# Fitting a helical minibinder to ribosomal protein uS7

A binder for this site on Phytoplasma small ribosomal subunit protein uS7 faces a mixed surface, with charged, aliphatic and aromatic side chains spread over helices, strands and a terminal loop. It has to cover the oily groups without stranding the charges. Every complex here is a model, and every binding outcome is a prediction drawn from such models.

Target sequence: MSRKKSFKKRTLLLDPIYNSVLVTRVINKLMKDGKKDIACSIVYNCLSQVKMLTKKEPIEVLNEAFNHIMPLVELRTRTIGSQKYQVPLEVSVERRYSLGLKWLIMGARKRNEKSMQEKLAQEIISAASGTGLAVKKREEIHRMSEANRSFAHYRW

Starting binder, 84 residues: GMSYADLDELADRIEALYKKAKAKGDKLTPAVIMMMVLNVIPNIKASQADRLIGRLKEVLGGIMSPDDLERLPDSIALFAEEDD

Modelled complex:
């Protein structure tokens, strides 16, 4: 008897306030220990602050931020013999969003403002302008990627 | 992970490679140096980063451009994880 049934459910999960998949993804990435209410409060307060400070729709600012943060390449550590090397790899579209979310949240957490909603708001605003910690990480990885060719012949 | 003595040795190795490259007319940019660091310490911690930055400024301060010296600490800090 080999009757097994699996369901694959495809759902575009829109957040209830901005109707945006990206906002939902930010909430989910920020969430700790399944505490969705806390993550929602932080993100929606953050987006309100973005609107107040920029006088633009927060979703527009968030999309601009992601356009600056999402990488084309990432670095992977490989072992050749006893040595470890950083190797650049092109990044799929799906993974670009995942890395962009990761770097946005990590960049925000490294900031010095008083609350997480302030940290995240400032990181989003900075990234939309092409600056900030998440954008700097993307830029550094791209520079390392471009430099990889000339570095490969140095032994150590 | 690595001891502070190991980090000092890494900084000395980077200095040696920097001087060798400069003698050939090549430039080891902060990006290349960051790749060297990640090759040895792929998960560098904040305290390790602080030690390494201090040593790199010391050994490269007379040979690396001021702009690159200013950028190098920020590059290393971008990859540093919180201490446990």
């Amino acid at each position: 008897m080999s009757r097994k049934k699996s369901f694959k459910k495809r759902t575009l999960l829109l957040d209830p306030i901005y109707n945006s998949v990206l906002v939902t993804r930010v909430i989910n990435k920020l969430m700790k220990d399944g505490k969705k209410d806390i993550a929602c409060s932080i993100v929606y307060n953050c987006l309100s602050q973005v609107k107040m400070l920029t006088k633009k729709e927060p979703i527009e600012v968030l999309n601009e931020a992601f356009n600056h943060i999402m990488p084309l390449v990432e670095l992977r550590t490989r072992t050749i013999g006893s040595q470890k090397y950083q190797v650049p790899l092109e990044v799929s579209v799906e993974r670009r969003y995942s890395l962009g979310l990761k770097w946005l949240i990590m960049g925000a957490r490294k900031r010095n403002e008083k609350s997480m909603q302030e940290k995240l708001a400032q990181e989003i605003i900075s990234a939309a302008s092409g600056t900030g910690l998440a954008v700097k990480k993307r830029e550094e990885i791209h520079r390392m990627s471009e430099a990889n060719r000339s570095f490969a012949h140095y032994r150590w | 992970g690595m001891s502070y003595a190991d980090l000092d040795e890494l900084a000395d190795r980077i200095e040696a490679l920097y001087k060798k490259a400069k003698a050939k007319g090549d430039k080891l940019t902060p990006a290349v140096i960051m790749m060297m660091v990640l090759n040895v310490i792929p998960n560098i911690k904040a305290s390790q980063a602080d030690r390494l930055i201090g040593r790199l400024k010391e050994v490269l301060g007379g040979i690396m451009s001021p702009d690159d010296l200013e950028r190098l600490p920020d590059s290393i800090a971008l990859f540093a994880e919180e201490d446990d």

Each candidate carries binder mutations and is compared with the parent, the best design up to that point.

## Candidate 1

Binder L38, in helix 2, packs against target Q86 and hydrogen-bonds to it through the backbone. What does L38->S do?

Predicted binding is greatly reduced, and no reliable pose emerges. Serine has the same backbone groups, so the loss probably lies in leucine's nonpolar bulk.

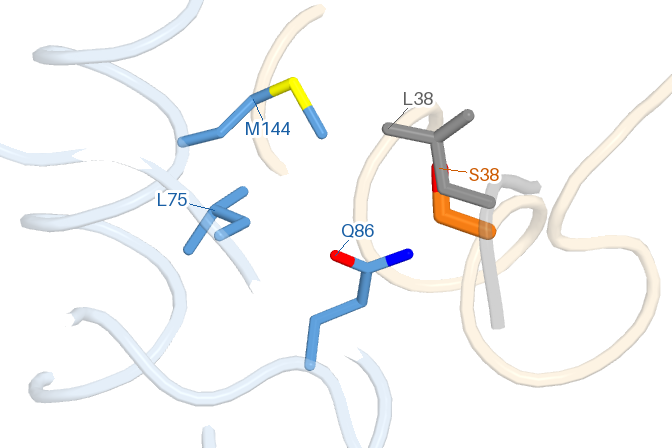
L38->S near target L75, Q86 and M144, with the old side chain gray, the new one orange and target residues blue. The close-ups each come from a single predicted structure, whose polar contacts are dashed; the discussion ignores those that don't recur across predictions.

## Candidate 2

Binder A31 lies against target R143 and M144, M36 against F151 and W156, and L78 against K136 and K137, with a backbone bond to K110. How do A31->E, M36->A and L78->Q fare together?

They are predicted to impair binding severely, leaving the binder's placement uncertain. Each removes nonpolar surface or adds polarity, but their effects cannot be separated.

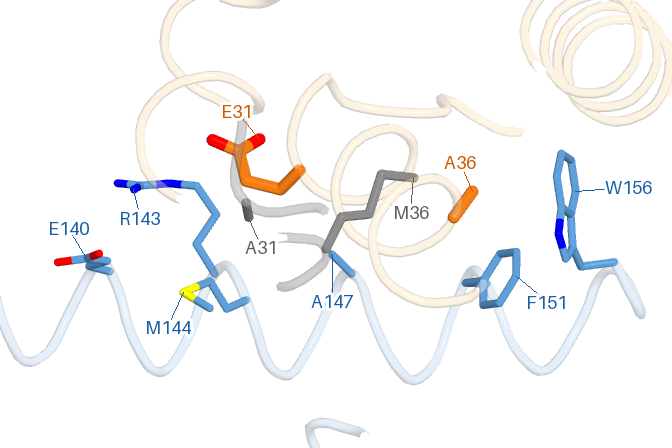
A31->E and M36->A near target R143, M144, F151 and W156.

## Candidate 3

Binder R13 rests on target W156, M35 on M144, A147, N148 and F151, while P42 grazes T77 and K84. What follows from R13->V, M35->H and P42->S?

The set is expected to hurt badly, and the model finds no dependable complex. A polar ring may suit the largely oily patch around position 35 poorly, though the other mutations could contribute.

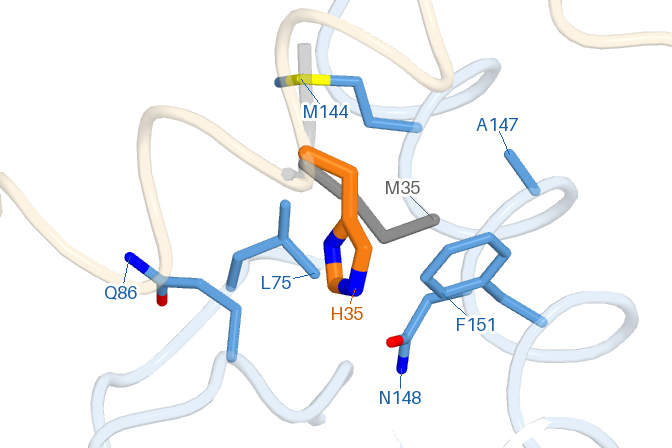
M35->H among target M144, A147, N148 and F151.

## Candidate 4

Helix 2 again presents M35 to target M144, A147, N148 and F151. What about M35->L alone?

Predicted binding is improved, and this becomes the parent. Leucine meets target Q86, M144, N148 and F151, and binder N39 gains contact with F151. A branched, less flexible side chain may seat the helix better while staying nonpolar.

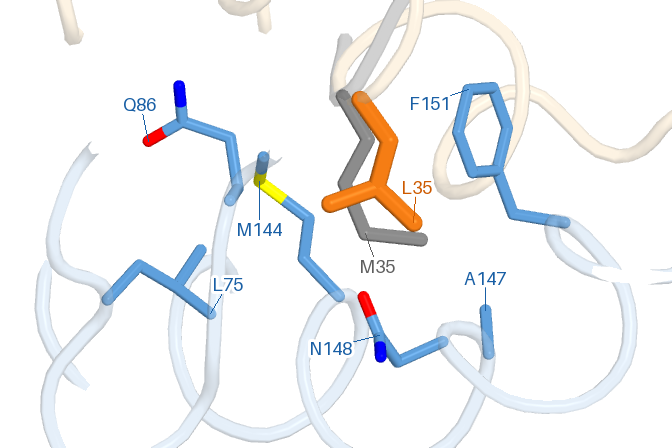
M35->L among target Q86, M144, N148 and F151.

## Candidate 5

Binder D26 brushes target Y154, R71 pairs with E140 beside the like-charged R143, and L78 lies along K136 and K137. What comes of D26->H, R71->K and L78->M?

The combination is predicted to be very harmful, with no credible pose. Lysine keeps the charge and methionine the oily character, so shape may matter, but no single cause is identifiable.

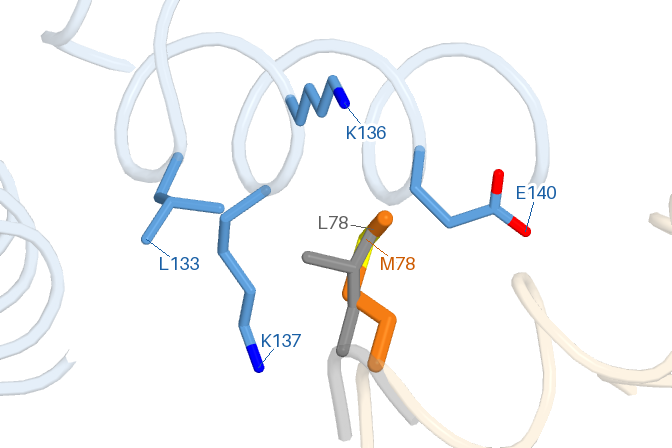
L78->M near target L133, K136, K137 and E140.

## Candidate 6

Binder L28 touches target Y154, A31 touches R143 and M144, and V40 touches W156. How does the interface respond to L28->F, A31->L and V40->I?

Predicted binding falls sharply, and the docking is unresolved. All three side chains grow, making crowding a plausible explanation.

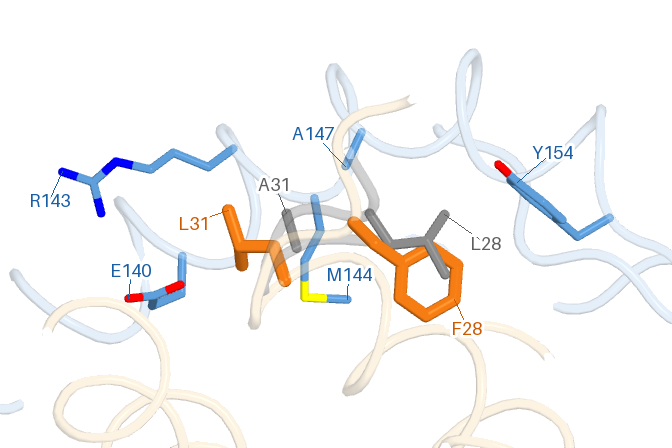
A31->L and L28->F near target R143, M144 and Y154.

## Candidate 7

Binder L78, in helix 4, packs along target K136 and K137 and makes a backbone bond with K137. What is the effect of L78->Y?

It is expected to hurt greatly. No trustworthy pose remains to inspect, but tyrosine's long, rigid ring may not fit where leucine does.

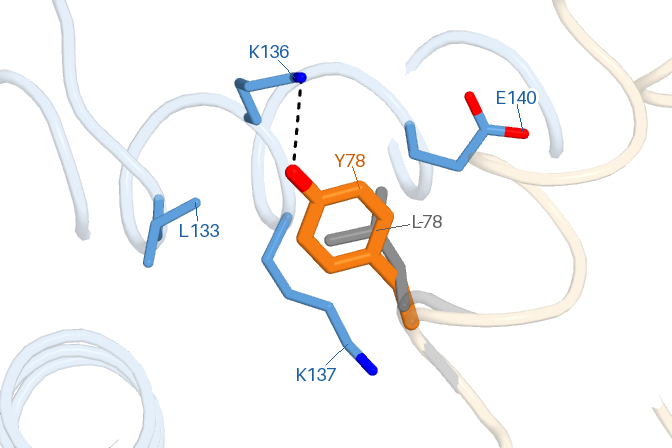
L78->Y near target L133, K136, K137 and E140.

## Candidate 8

Binder S75 touches and hydrogen-bonds to target E140, while G54 and P73 have no lasting target contacts. What do G54->S, P73->V and S75->T produce?

Together they are predicted to improve binding, and all three carry forward. T75 stays against E140 without the hydrogen bond. Binder L78 reaches target M106 and L133 but gives up its bond to K137, and L35 leaves N148. Replacing glycine and proline may steady helices 3 and 4, though no mutation can be credited individually.

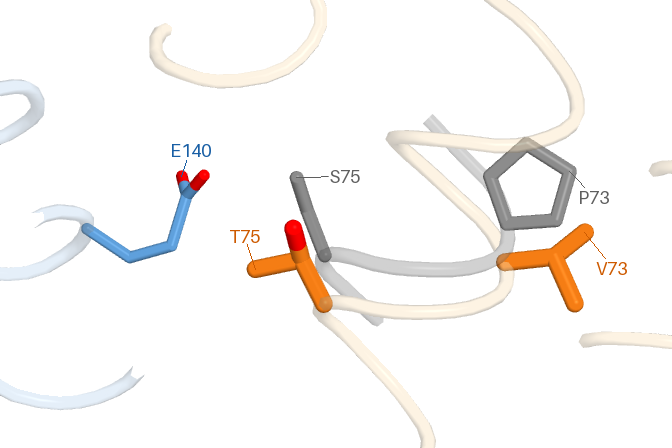
S75->T and P73->V, with target E140.

## Candidate 9

Binder L78 now nestles among target M106, L133, K136 and K137. How does L78->Y behave in this parent?

Predicted binding is strongly reduced. Tyrosine retains only K137. Binder V32 gains target Y154, but L38, N39 and P42 lose M144, Y85 and T77, respectively. The ring apparently fits the pocket poorly and shifts the whole binder.

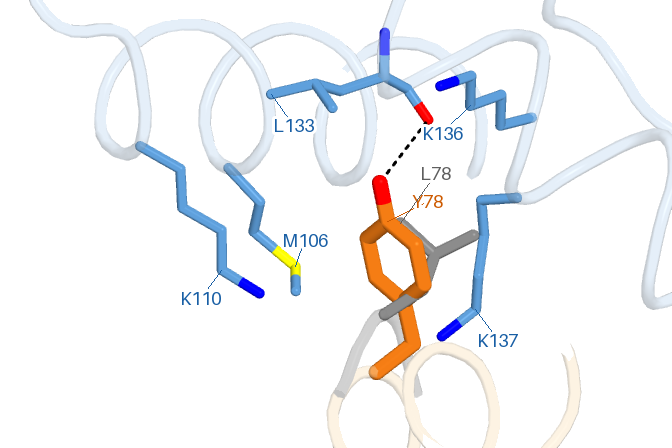
L78->Y among target M106, L133, K136 and K137.

## Candidate 10

Beyond L78 in that pocket, binder A80 makes a backbone bond to target K110, and E81 skims K102. What happens with L78->H, A80->V and E81->Q?

This candidate is far inferior by the score and has no settled pose. Histidine may share tyrosine's difficulty at 78, although the loop mutations confound that reading.

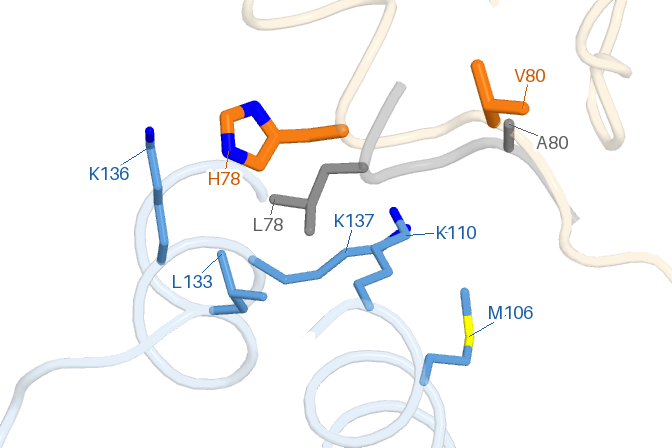
L78->H and A80->V near target M106, K110 and L133.

## Candidate 11

Binder L28, in a loop, leans on target Y154, while E9 and Q48 make no persistent target contact. Where do E9->A, L28->M and Q48->N lead?

The trio is predicted to be helpful and becomes the parent. M28 keeps Y154, binder V32 moves from target F151 to Y154, and N39 gains W156. Flexible methionine may accommodate the aromatic tail, and alanine may stabilize helix 1, but neither effect is isolated.

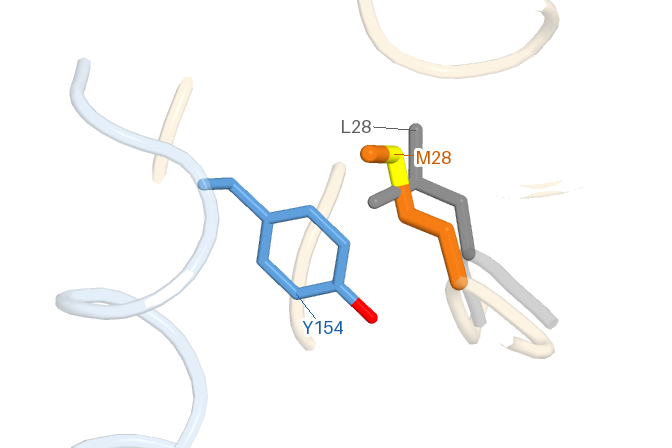
L28->M beside target Y154.

## Candidate 12

Binder P42 sits on target T77, R71 forms a salt bridge with E140, and A80 bonds through its backbone to K110. What of P42->N, R71->N and A80->E?

They are expected to hurt substantially, and no convincing complex forms. Asparagine cannot keep the salt bridge, and losing proline may loosen the loop. Either could matter, as could the added glutamate.

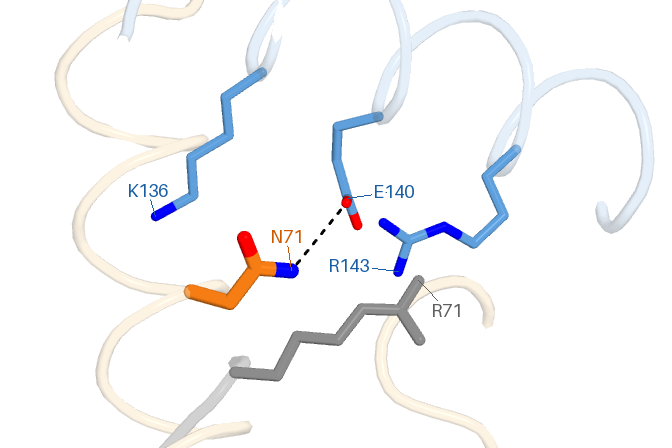
R71->N near target K136, E140 and R143.

## Candidate 13

Binder L35 contacts target Q86, M144, A147 and F151, T75 contacts E140, and A9 has no regular partner. What results from restoring starting residues with A9->E, L35->M and T75->S?

Predicted binding is much reduced. M35 adds target L75 and N148, S75 regains its bond to E140, binder V32 recovers F151, and L78 bonds to K110. However, binder L38 loses Q86, and N39 loses its bond to the Q86 backbone. Holding this strand may matter more than the added contacts, consistent with candidate 4's preference for leucine.

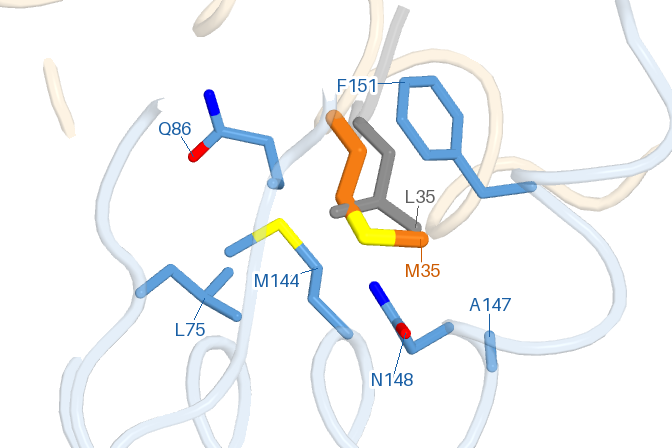
L35->M among target L75, Q86, M144, N148 and F151.

## Candidate 14

Binder A21 touches target Y154, L78 occupies the pocket at M106 and L133, and A80 bonds to K110. How do A21->M, L78->Q and A80->K compare with the parent?

They are predicted to impair binding heavily, leaving the pose in doubt. A polar amide in the pocket and a positive charge near K110 are both suspects, as is the extra bulk at 21.

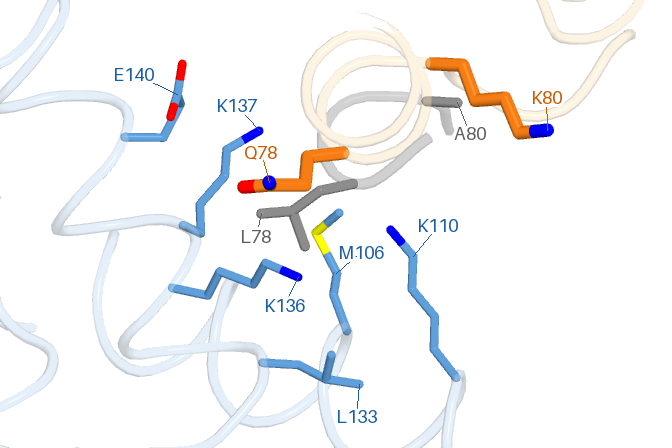
L78->Q and A80->K near target M106, K110 and L133.

## Candidate 15

Binder L38 packs against target Q86 and M144, with a backbone bond to Q86. What does L38->M do?

Predicted binding is essentially unchanged, so the parent stays. Methionine preserves those interactions and also reaches target L75. Alongside the serine result, this suggests that position 38 needs nonpolar bulk but allows some freedom of shape.

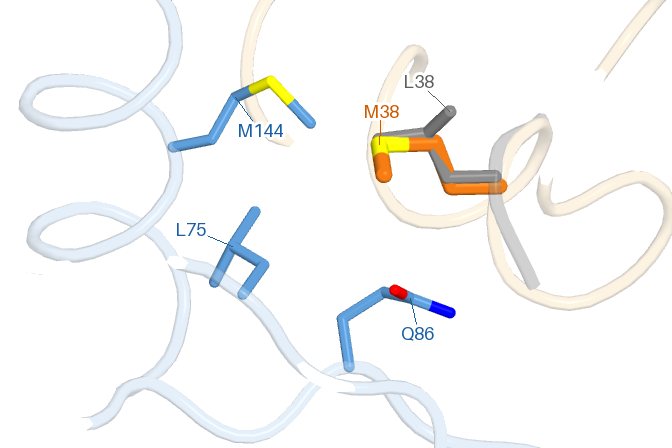
L38->M near target L75, Q86 and M144.

## Candidate 16

Binder R13 lies on target W156, R71 pairs with E140, and L78 sits by M106 and L133. What follows from R13->V, R71->N and L78->Y?

The predicted harm is large, and no pose is assured. Tyrosine at 78 is already costly alone, so this says little about the arginines.

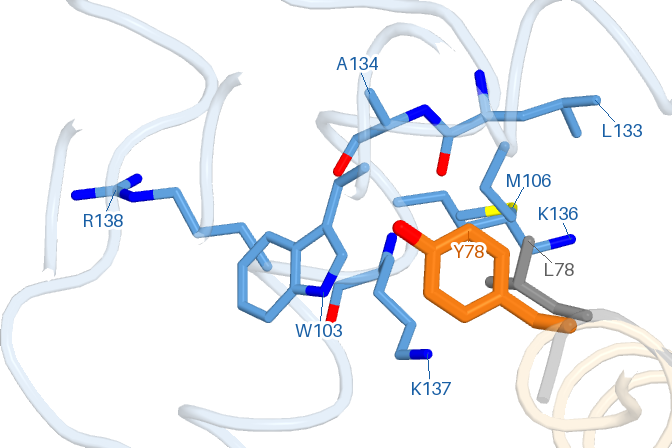
L78->Y laid onto the parent's pose, near target W103, M106, L133 and K137.

## Candidate 17

Binder R13, in helix 1, packs against the target's terminal W156. What is the effect of R13->M by itself?

It is predicted to impair binding. M13 makes no sustained target contact, and binder M36 and N39 also lose W156. Arginine's flat, charged end can stack on an indole ring, and may hold this one where its neighbors can reach it.

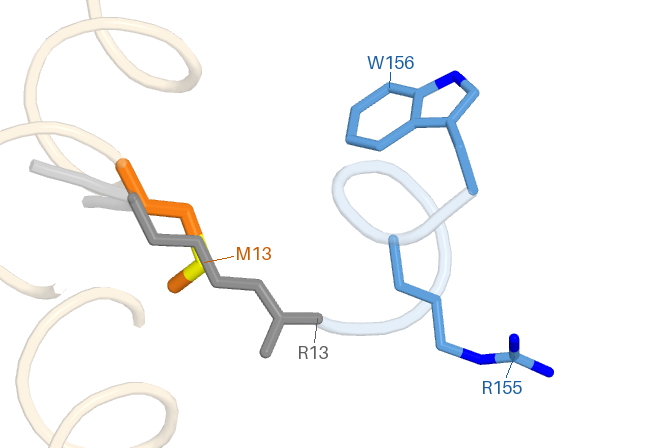
R13->M near target R155 and W156.

## Candidate 18

Binder L35 meets target Q86, M144, A147 and F151, V40 meets W156, and L78 meets M106, L133, K136 and K137. How do L35->Y, V40->M and L78->Q fare?

Predicted binding drops steeply, with no clear docking arrangement. Tyrosine may overfill the space at 35, but the other mutations also alter nonpolar contacts, so the cause stays open.

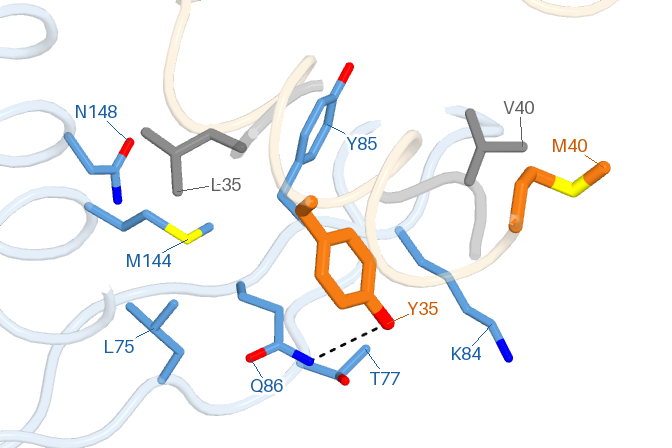
L35->Y and V40->M near target Q86, M144 and N148.

## Candidate 19

Binder M28 rests against target Y154. What does M28->Y bring?

It is expected to hurt considerably. Y28 finds no stable target contact, binder A21 and V32 lose Y154, and L17 loses W156, although P42 gains K84. A rigid ring here seems to disrupt packing around the target's tail, which would also fit the phenylalanine in candidate 6.

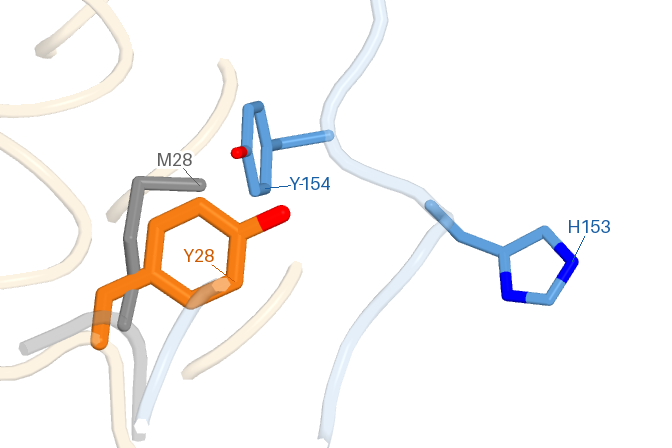
M28->Y near target H153 and Y154.

## What the predictions favor

The best design is candidate 11, which combines E9->A, L28->M, M35->L, Q48->N, G54->S, P73->V and S75->T. Its modeled interface is confident, and its predicted binding is greatly improved over the start.

Final binder: GMSYADLDALADRIEALYKKAKAKGDKMTPAVIMLMVLNVIPNIKASNADRLISRLKEVLGGIMSPDDLERLVDTIALFAEEDD

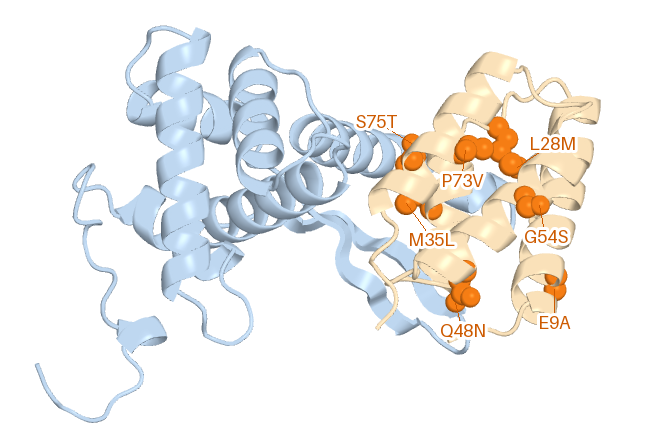
The final complex, with the target pale blue, the binder pale orange and side chains that differ from the start as orange spheres.

At the center, the predictions favor aliphatic side chains against target Q86, M144 and F151: leucine at binder position 35, and leucine or methionine at 38. Binder N39 hydrogen-bonds to the target strand at K84 and Q86.

On helix 4, they favor leucine at 78, fitted among target M106, L133, K136 and K137. Beside it, binder F79 covers target I141 and M144, R71 and D74 pair with E140 and K136, and the backbone at 77 and 80 holds K110. None of these supporting contacts is tested alone.

At the target's tail, they favor arginine at binder position 13 against W156, and methionine or leucine at 28 against Y154, surrounded by nonpolar residues such as L17, A21, V32 and M36.

The clearest things to avoid are serine at 38, tyrosine at 28 or 78, and methionine at 13. Rings at 35, larger residues at 31 and polar residues at 78 also look unfavorable, though that evidence comes only from combined mutations.